Mutating a minibinder against a Pontibacter STAS/SEC14 domain-containing protein

The binder covered a surface formed mainly by two helical stretches of the target, a STAS/SEC14 domain-containing protein from Pontibacter, and the loop following the first of them. This surface mixed hydrophobic side chains with glutamines, charged residues and exposed backbone groups. The binder, 90 residues long, faced it with its second and third helices.

Target sequence: MKKELRNCDDEVYFTVETDAQNGWIRGCWYGIVPIEQIKSASLLYVDCLQRSPYTKILSDIRYLKSSFLDANDWLERVCLAPAVQAGLTSFAYLIPEDFTDKLAVEDFCRRAQGSFRVHIYDNEDDAVEWLKGCK

Starting binder sequence: SEEDEELLEELLEAAEDDEDDYLVAALMFKNFLKIKGDPEERAKRRRKAARKQLEKLLKKKGKKNKKFGKALERIIEMIEEDEEEVEEQQ

This is the structural model for those sequences.
């Protein structure tokens, strides 16, 4: 199953799909994404966890051009517990090699401690290898 | 069920006014509805976790907002009833 979210200019800023071959949920982010759109996309992640048997997320932010640091408080307060209860155990970020928004990713990792594992990779093969090894 | 859908709709409507607590409750209720009646051990653990989380939310927020507290109590009761029904079938 694949879904996408579009901004007011009809541009895709987030896609989510189930990867039945690998057994996880893949999300991809594109462009400049204001906080309200980050919230909508994150709720869609939770919806996918609720509708599928998968416990793993591959979150591809290689094409994200804005920070999500300001959204992390809301993500922690609203999404983390429901996501864990829906089955989330393993979350991989796929970042570009020249990644500059380390504060947002590190802050998210800190908030997720004790809830699910979060790992960060700058190439897809390493992210895939890690997720395949998770139970 | 129609009762389940009405409660979920009520929670989502309340969440529109920047009430993050209602949104959390709605998400937790949706999680429960996914596994309602499921006897597997994973589902049992998920029901228990959801109930405990909602009890914490009730304790923290239910006294300040009576309508919210009643909604949480209703969801918790539904989970407890499901836990009892599943155990009787085993």
């Amino acid at each position: 199953m694949k879904k996408e979210l579009r901004n007011c200019d009809d541009e895709v800023y987030f896609t989510v799909e189930t990867d039945a071959q690998n057994g996880w949920i893949r999300g991809c982010w594109y462009g400049i994404v204001p906080i309200e759109q980050i919230k909508s996309a994150s709720l869609l992640y939770v919806d996918c966890l609720q509708r599928s048997p998968y416990t793993k997320i591959l979150s591809d932010i290689r094409y994200l051009k804005s920070s999500f640091l300001d959204a992390n408080d809301w993500l922690e307060r609203v999404c983390l517990a429901p996501a864990v209860q829906a089955g989330l155990t393993s979350f991989a970020y796929l970042i570009p090699e020249d990644f500059t928004d380390k504060l947002a990713v590190e802050d998210f990792c800190r908030r997720a401690q004790g809830s699910f594992r979060v790992h960060i990779y700058d190439n897809e093969d390493d992210a895939v290898e890690w997720l395949k090894g998770c139970k | 069920s129609e009762e389940d859908e009405e409660l979920l709709e009520e929670l989502l409507e309340a969440a529109e006014d920047d009430e993050d607590d209602y949104l959390v409750a709605a998400l937790m209720f949706k999680n429960f509805l996914k596994i309602k009646g499921d006897p597997e051990e994973r589902a049992k653990r998920r029901r228990k976790a959801a109930r405990k989380q909602l009890e914490k939310l009730l304790k923290k927020k239910g006294k300040k907002n009576k309508k919210f507290g009643k909604a949480l109590e209703r969801i918790i009761e539904m989970i407890e009833e499901d836990e009892e029904e599943v155990e009787e079938q085993q």

All structures were models, and every effect on binding was a prediction from those models rather than a measurement.

In the starting complex, binder D20 hydrogen-bonded to target W74 and formed a salt bridge with target R77. Binder L23, V24, L27 and M28 lay across a hydrophobic patch made of target L43, V78 and P82. Farther along, binder K30, N31 and K34 gathered around target Q50, and the backbone of binder R46 hydrogen-bonded to target Q85. Each mutant was made from the best design so far, the incumbent, and compared with it. Mutations always refer to binder positions.

1. N31Q/R46L reduced predicted binding. In helix 2, binder N31 had hydrogen-bonded to target Q50 and the backbone of target P82, while R46 in helix 3 had bonded through its own backbone to target Q85. The mutant could not be placed on the target with confidence, so its contacts were unknown. Lengthening one polar side chain and making another hydrophobic may have disturbed this polar region, but neither mutation could be blamed separately. The starting design remained the incumbent.

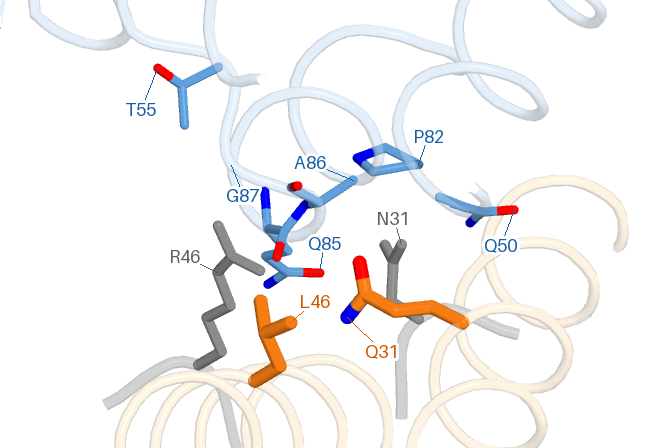
N31Q/R46L near target Q50, P82, Q85 and A86, with old side chains in gray, new ones in orange and target residues in blue. Here and below, any dashes link polar atoms that lie close in one sampled model; the description keeps to bonds found in a majority of the models.

2. V24A made predicted binding much stronger. Alanine at this helix 2 position still rested against target V78, as valine had. Elsewhere, binder D20 gained packing with target R77, R42 reached target P53, and R46 bonded to the backbone of target L49. Binder L23 lost target L43, and K30 lost both target Q50 and its salt bridge with target D47. Alanine is smaller and favors helices more than valine does, so it may have let the helix settle better against the target. V24A was carried forward.

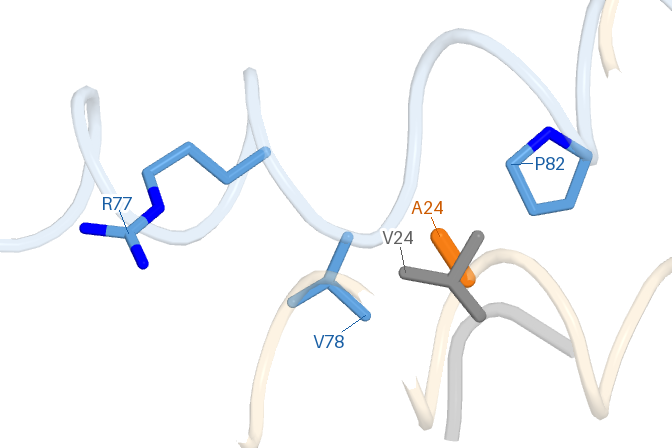
V24A beside target R77, V78 and P82.

3. With Q53A, predicted binding was weaker. Binder Q53 in helix 3 had packed against target A81 and V84, whereas alanine only grazed A81. Although glutamine ends in a polar amide, its methylene groups can cover hydrophobic surface, and that reach was probably what alanine lacked. Q53 was retained.

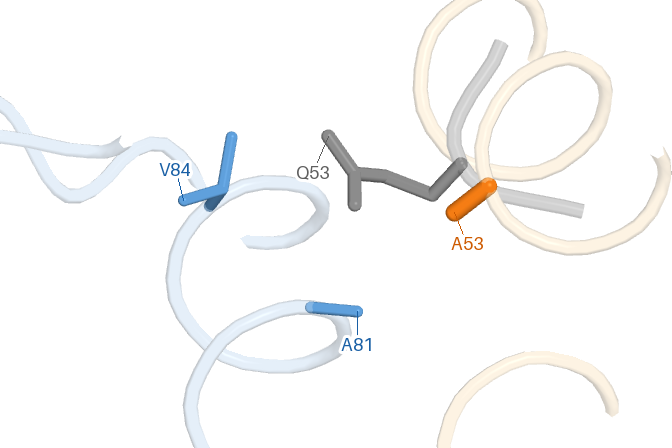
Q53A beside target A81 and V84.

4. K34R/R46Q improved predicted binding. Binder K34 in helix 2 had sat near the like charge of target R51. Arginine stayed near that charge, but also packed against R51 and hydrogen-bonded to the backbone of target Q50. In helix 3, binder R46 had bonded to the backbone of target L49, Q50, S52 and A86. The shorter glutamine kept only the A86 bond and packing, and added a bond from its own backbone to target Q85. Binder R42 gained contacts with target Q50 and S52, while N31 lost target Q85. R42 may have taken over space that R46 vacated, although the two mutations' contributions could not be separated. Both entered the incumbent.

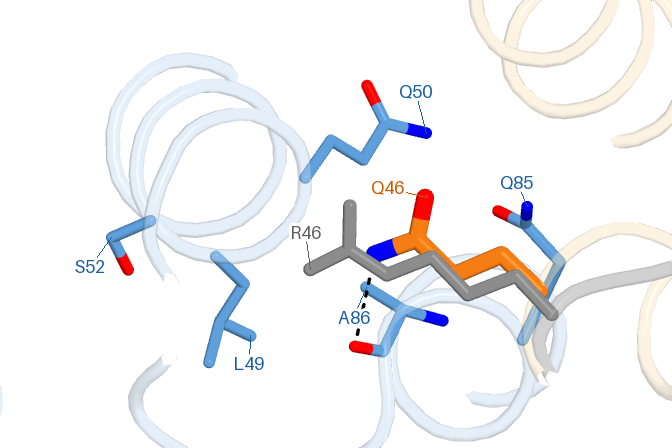
R46Q near target L49, Q50, S52, Q85 and A86.

5. N31G left predicted binding essentially unchanged. Binder N31 had packed against target Q50, and glycine only brushed target Q50 and Q85. Binder K30 regained its salt bridge with target D47 but came near the like charge of R51, and binder R34 picked up packing with target Q50. Meanwhile binder M28 and R42 lost some contacts. These shifts may have cancelled, and the asparagine side chain appeared dispensable in this design. The incumbent stood.

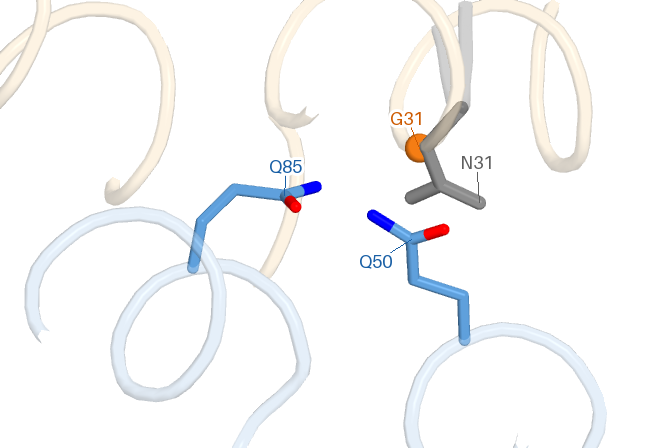
N31G beside target Q50 and Q85.

6. Predicted binding was stronger with A49Y. Alanine at this helix 3 position had touched only target Q85, while tyrosine spread over target A81, V84 and Q85. Binder M28 and N31 also gained contacts with target Q85, and binder R42 exchanged its contacts with target Q50 and S52 for a bond to the A86 backbone. Binder Q46 lost its backbone bond to target Q85. The broad ring plausibly helped by covering hydrophobic surface that alanine could not reach. This mutant became the incumbent.

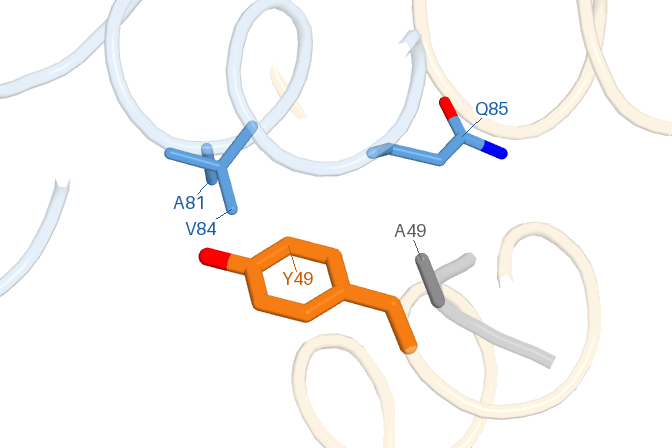
A49Y against target A81, V84 and Q85.

7. M28L/R47K weakened predicted binding. Leucine in helix 2 reproduced the methionine's packing with target A81, P82 and Q85, along with its backbone hydrogen bond to Q85. Binder position 47 in helix 3 made no persistent target contact as either arginine or lysine. The contacts did not explain the loss, and neither mutation was kept.

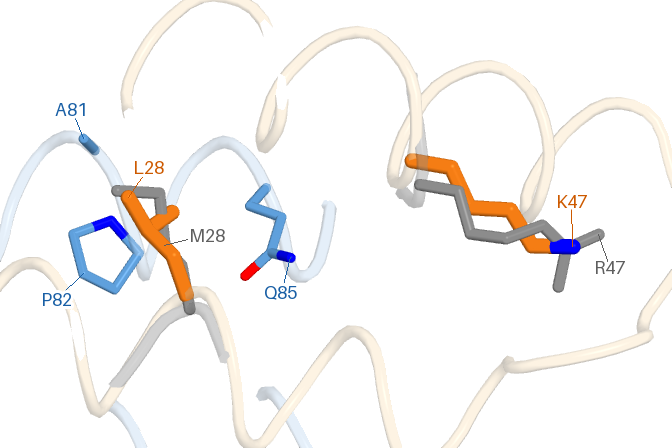
M28L/R47K with target A81, P82 and Q85.

8. Y49V reduced predicted binding. Valine still packed against target V84 and Q85 but no longer reached A81, and a new hydrogen bond from binder N31 to target Q85 did not make up the difference. Being hydrophobic was apparently not enough here, since a short, branched side chain covered less of the patch than the ring. Y49 stayed.

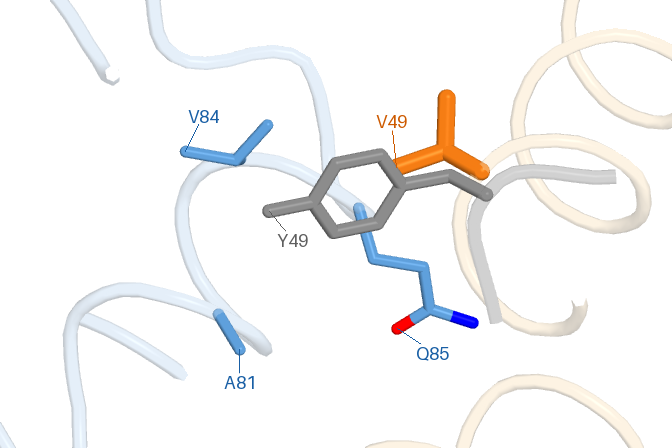
Y49V against target A81, V84 and Q85.

9. For D21E/M28L, predicted binding was about the same. Binder D21 in helix 2 had no lasting target contact, and the longer glutamate just reached target R77. L28 kept target P82 and Q85 but lost A81. Binder D20 gained packing with target W74, and Q46 lost packing with target A86. Alongside mutant 7, this suggested that leucine could be accommodated at position 28, though it was never tested alone. The incumbent was retained.

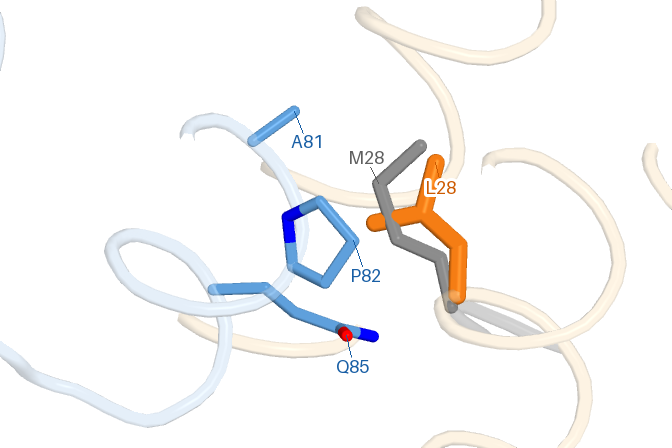
M28L beside target A81, P82 and Q85.

10. K61I had no appreciable effect on predicted binding. Neither lysine nor isoleucine at this helix 3 position stayed in contact with the target. Replacing a charge with a hydrophobic group presumably mattered little because there was no partner for either. The mutation was not adopted.

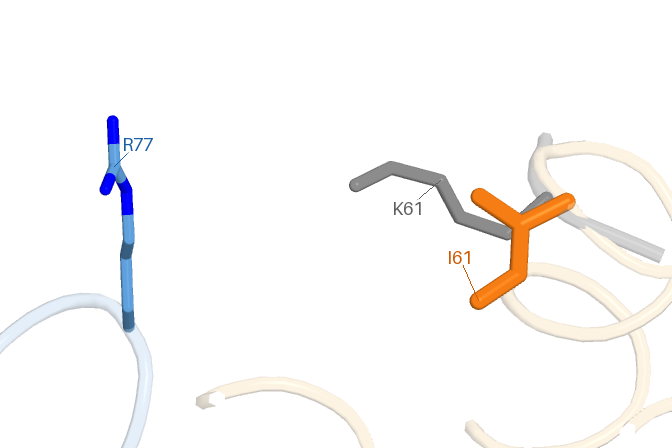
K61I with target R77.

11. Predicted binding was reduced by N31V. Valine packed against target Q50 and Q85 as asparagine had, but binder Q46 lost both its hydrogen bond and its packing with target A86. Since glycine had been tolerated in an earlier incumbent, the loss of the amide was an unlikely sole cause. A side chain branching close to the backbone may instead have fitted poorly between the two target glutamines. N31 was kept.

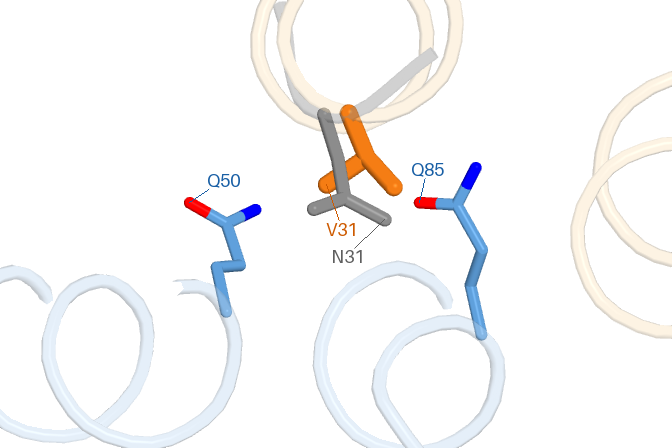
N31V beside target Q50 and Q85.

12. L27I gave much the same predicted binding. Binder L27 in helix 2 had packed against target L43 and P82 and bonded through its backbone to Q50, whereas isoleucine kept only P82. Binder A24 gained target P82, and D20 lost its bond to target W74. The hydrophobic patch seemed to accept either isomer with some readjustment. The incumbent was unchanged.

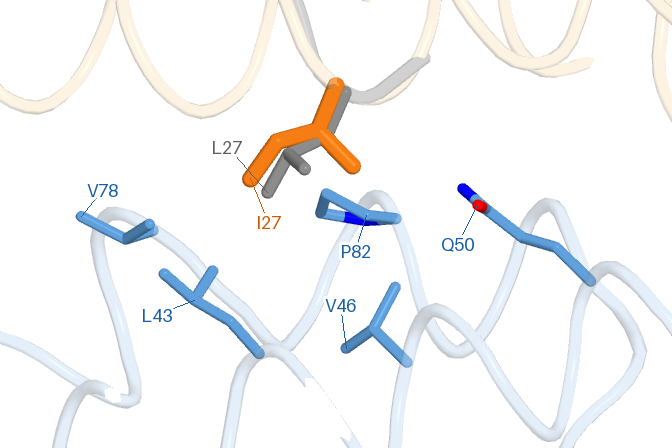
L27I among target L43, V46, Q50, V78 and P82.

13. M28F made predicted binding far weaker. Binder M28 had fitted against target A81, P82 and Q85, but with phenylalanine the model gave no reliable binding arrangement. A rigid ring was probably too bulky for a site that had housed flexible methionine and, in the double mutants, leucine. M28 remained.

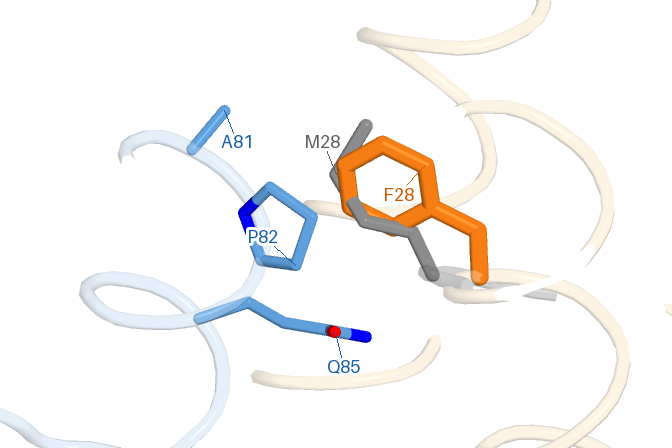
M28F beside target A81, P82 and Q85.

14. With Y49H, predicted binding was sharply reduced. Histidine touched the same target residues as tyrosine, A81, V84 and Q85, so the contacts alone did not account for the drop. Its smaller, more polar ring may have been a poor cover for the alanine and valine. Tyrosine, the largest residue tried here, was retained.

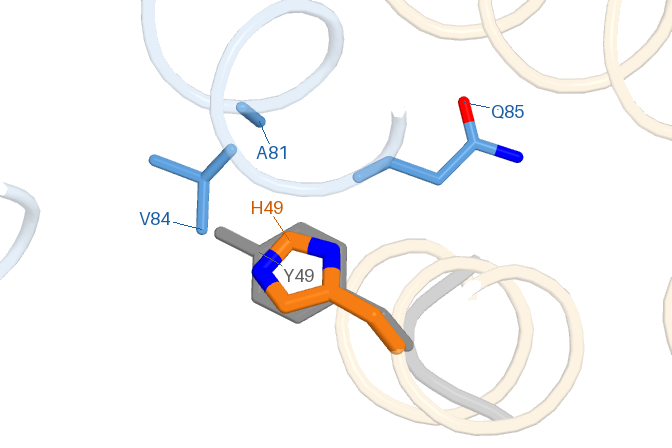
Y49H against target A81, V84 and Q85.

15. A50L left predicted binding about level. Binder A50 in helix 3 had packed against target Q85, which the larger leucine only skimmed. Binder N31 and Q46 gained hydrogen bonds to target Q85, and A24 reached target P82. Against that, binder D20 lost its bond to target W74, and N31 and Q46 lost some packing. The extra bulk seemed to find no useful surface to cover, and A50 stayed.

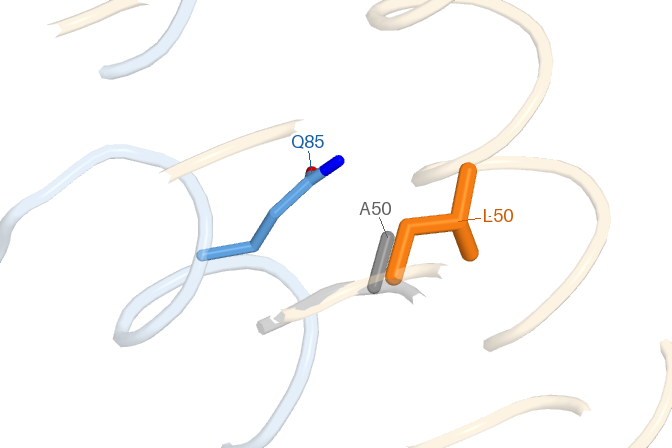
A50L beside target Q85.

16. Predicted binding was effectively unchanged by R34Q. Binder R34 had packed against target Q50, while glutamine made only glancing contact with it, and binder Q46 lost packing with target A86. A positive charge at position 34 thus appeared unnecessary in this design. The incumbent stood.

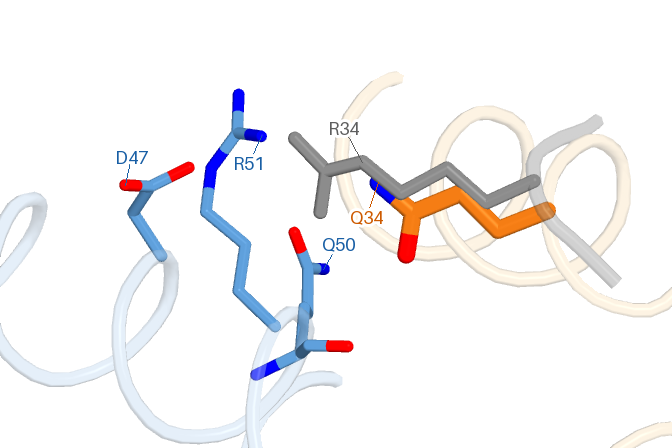
R34Q near target D47, Q50 and R51.

The best design was mutant 6, which carried V24A/K34R/R46Q/A49Y. Its predicted binding was much stronger than that of the starting design, and its interface was modelled with confidence.

Final binder sequence: SEEDEELLEELLEAAEDDEDDYLAAALMFKNFLRIKGDPEERAKRQRKYARKQLEKLLKKKGKKNKKFGKALERIIEMIEEDEEEVEEQQ

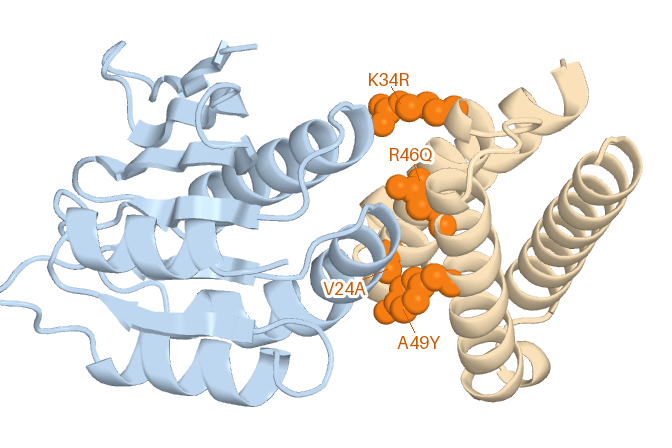
The whole final complex, with the target in pale blue, the binder in pale orange and side chains that differ from the start as orange spheres.

Against this target, the predictions favored closely fitted coverage of the surface from target V78 to Q85. On binder helix 2, that meant small alanine at 24 against target V78, leucine or isoleucine at 27 against target P82, and flexible methionine at 28 against target A81, P82 and Q85. On helix 3, it meant a broad tyrosine ring at 49 over target A81, V84 and Q85, supported by a side chain with the reach of glutamine at 53.

Polar contacts flanked this core in the best model. Binder D20 paired with target W74 and R77, and binder R42 and Q46 bonded to exposed target backbone. D20 and R42 were never mutated, and Q46 was favored only in combination with R34. Binder positions 34, 50 and 61 tolerated the single replacements tried, as 31 tolerated glycine. The predictions argued against valine at binder positions 24, 31 and 49 and alanine at 53, and strongly against phenylalanine at 28 and histidine at 49.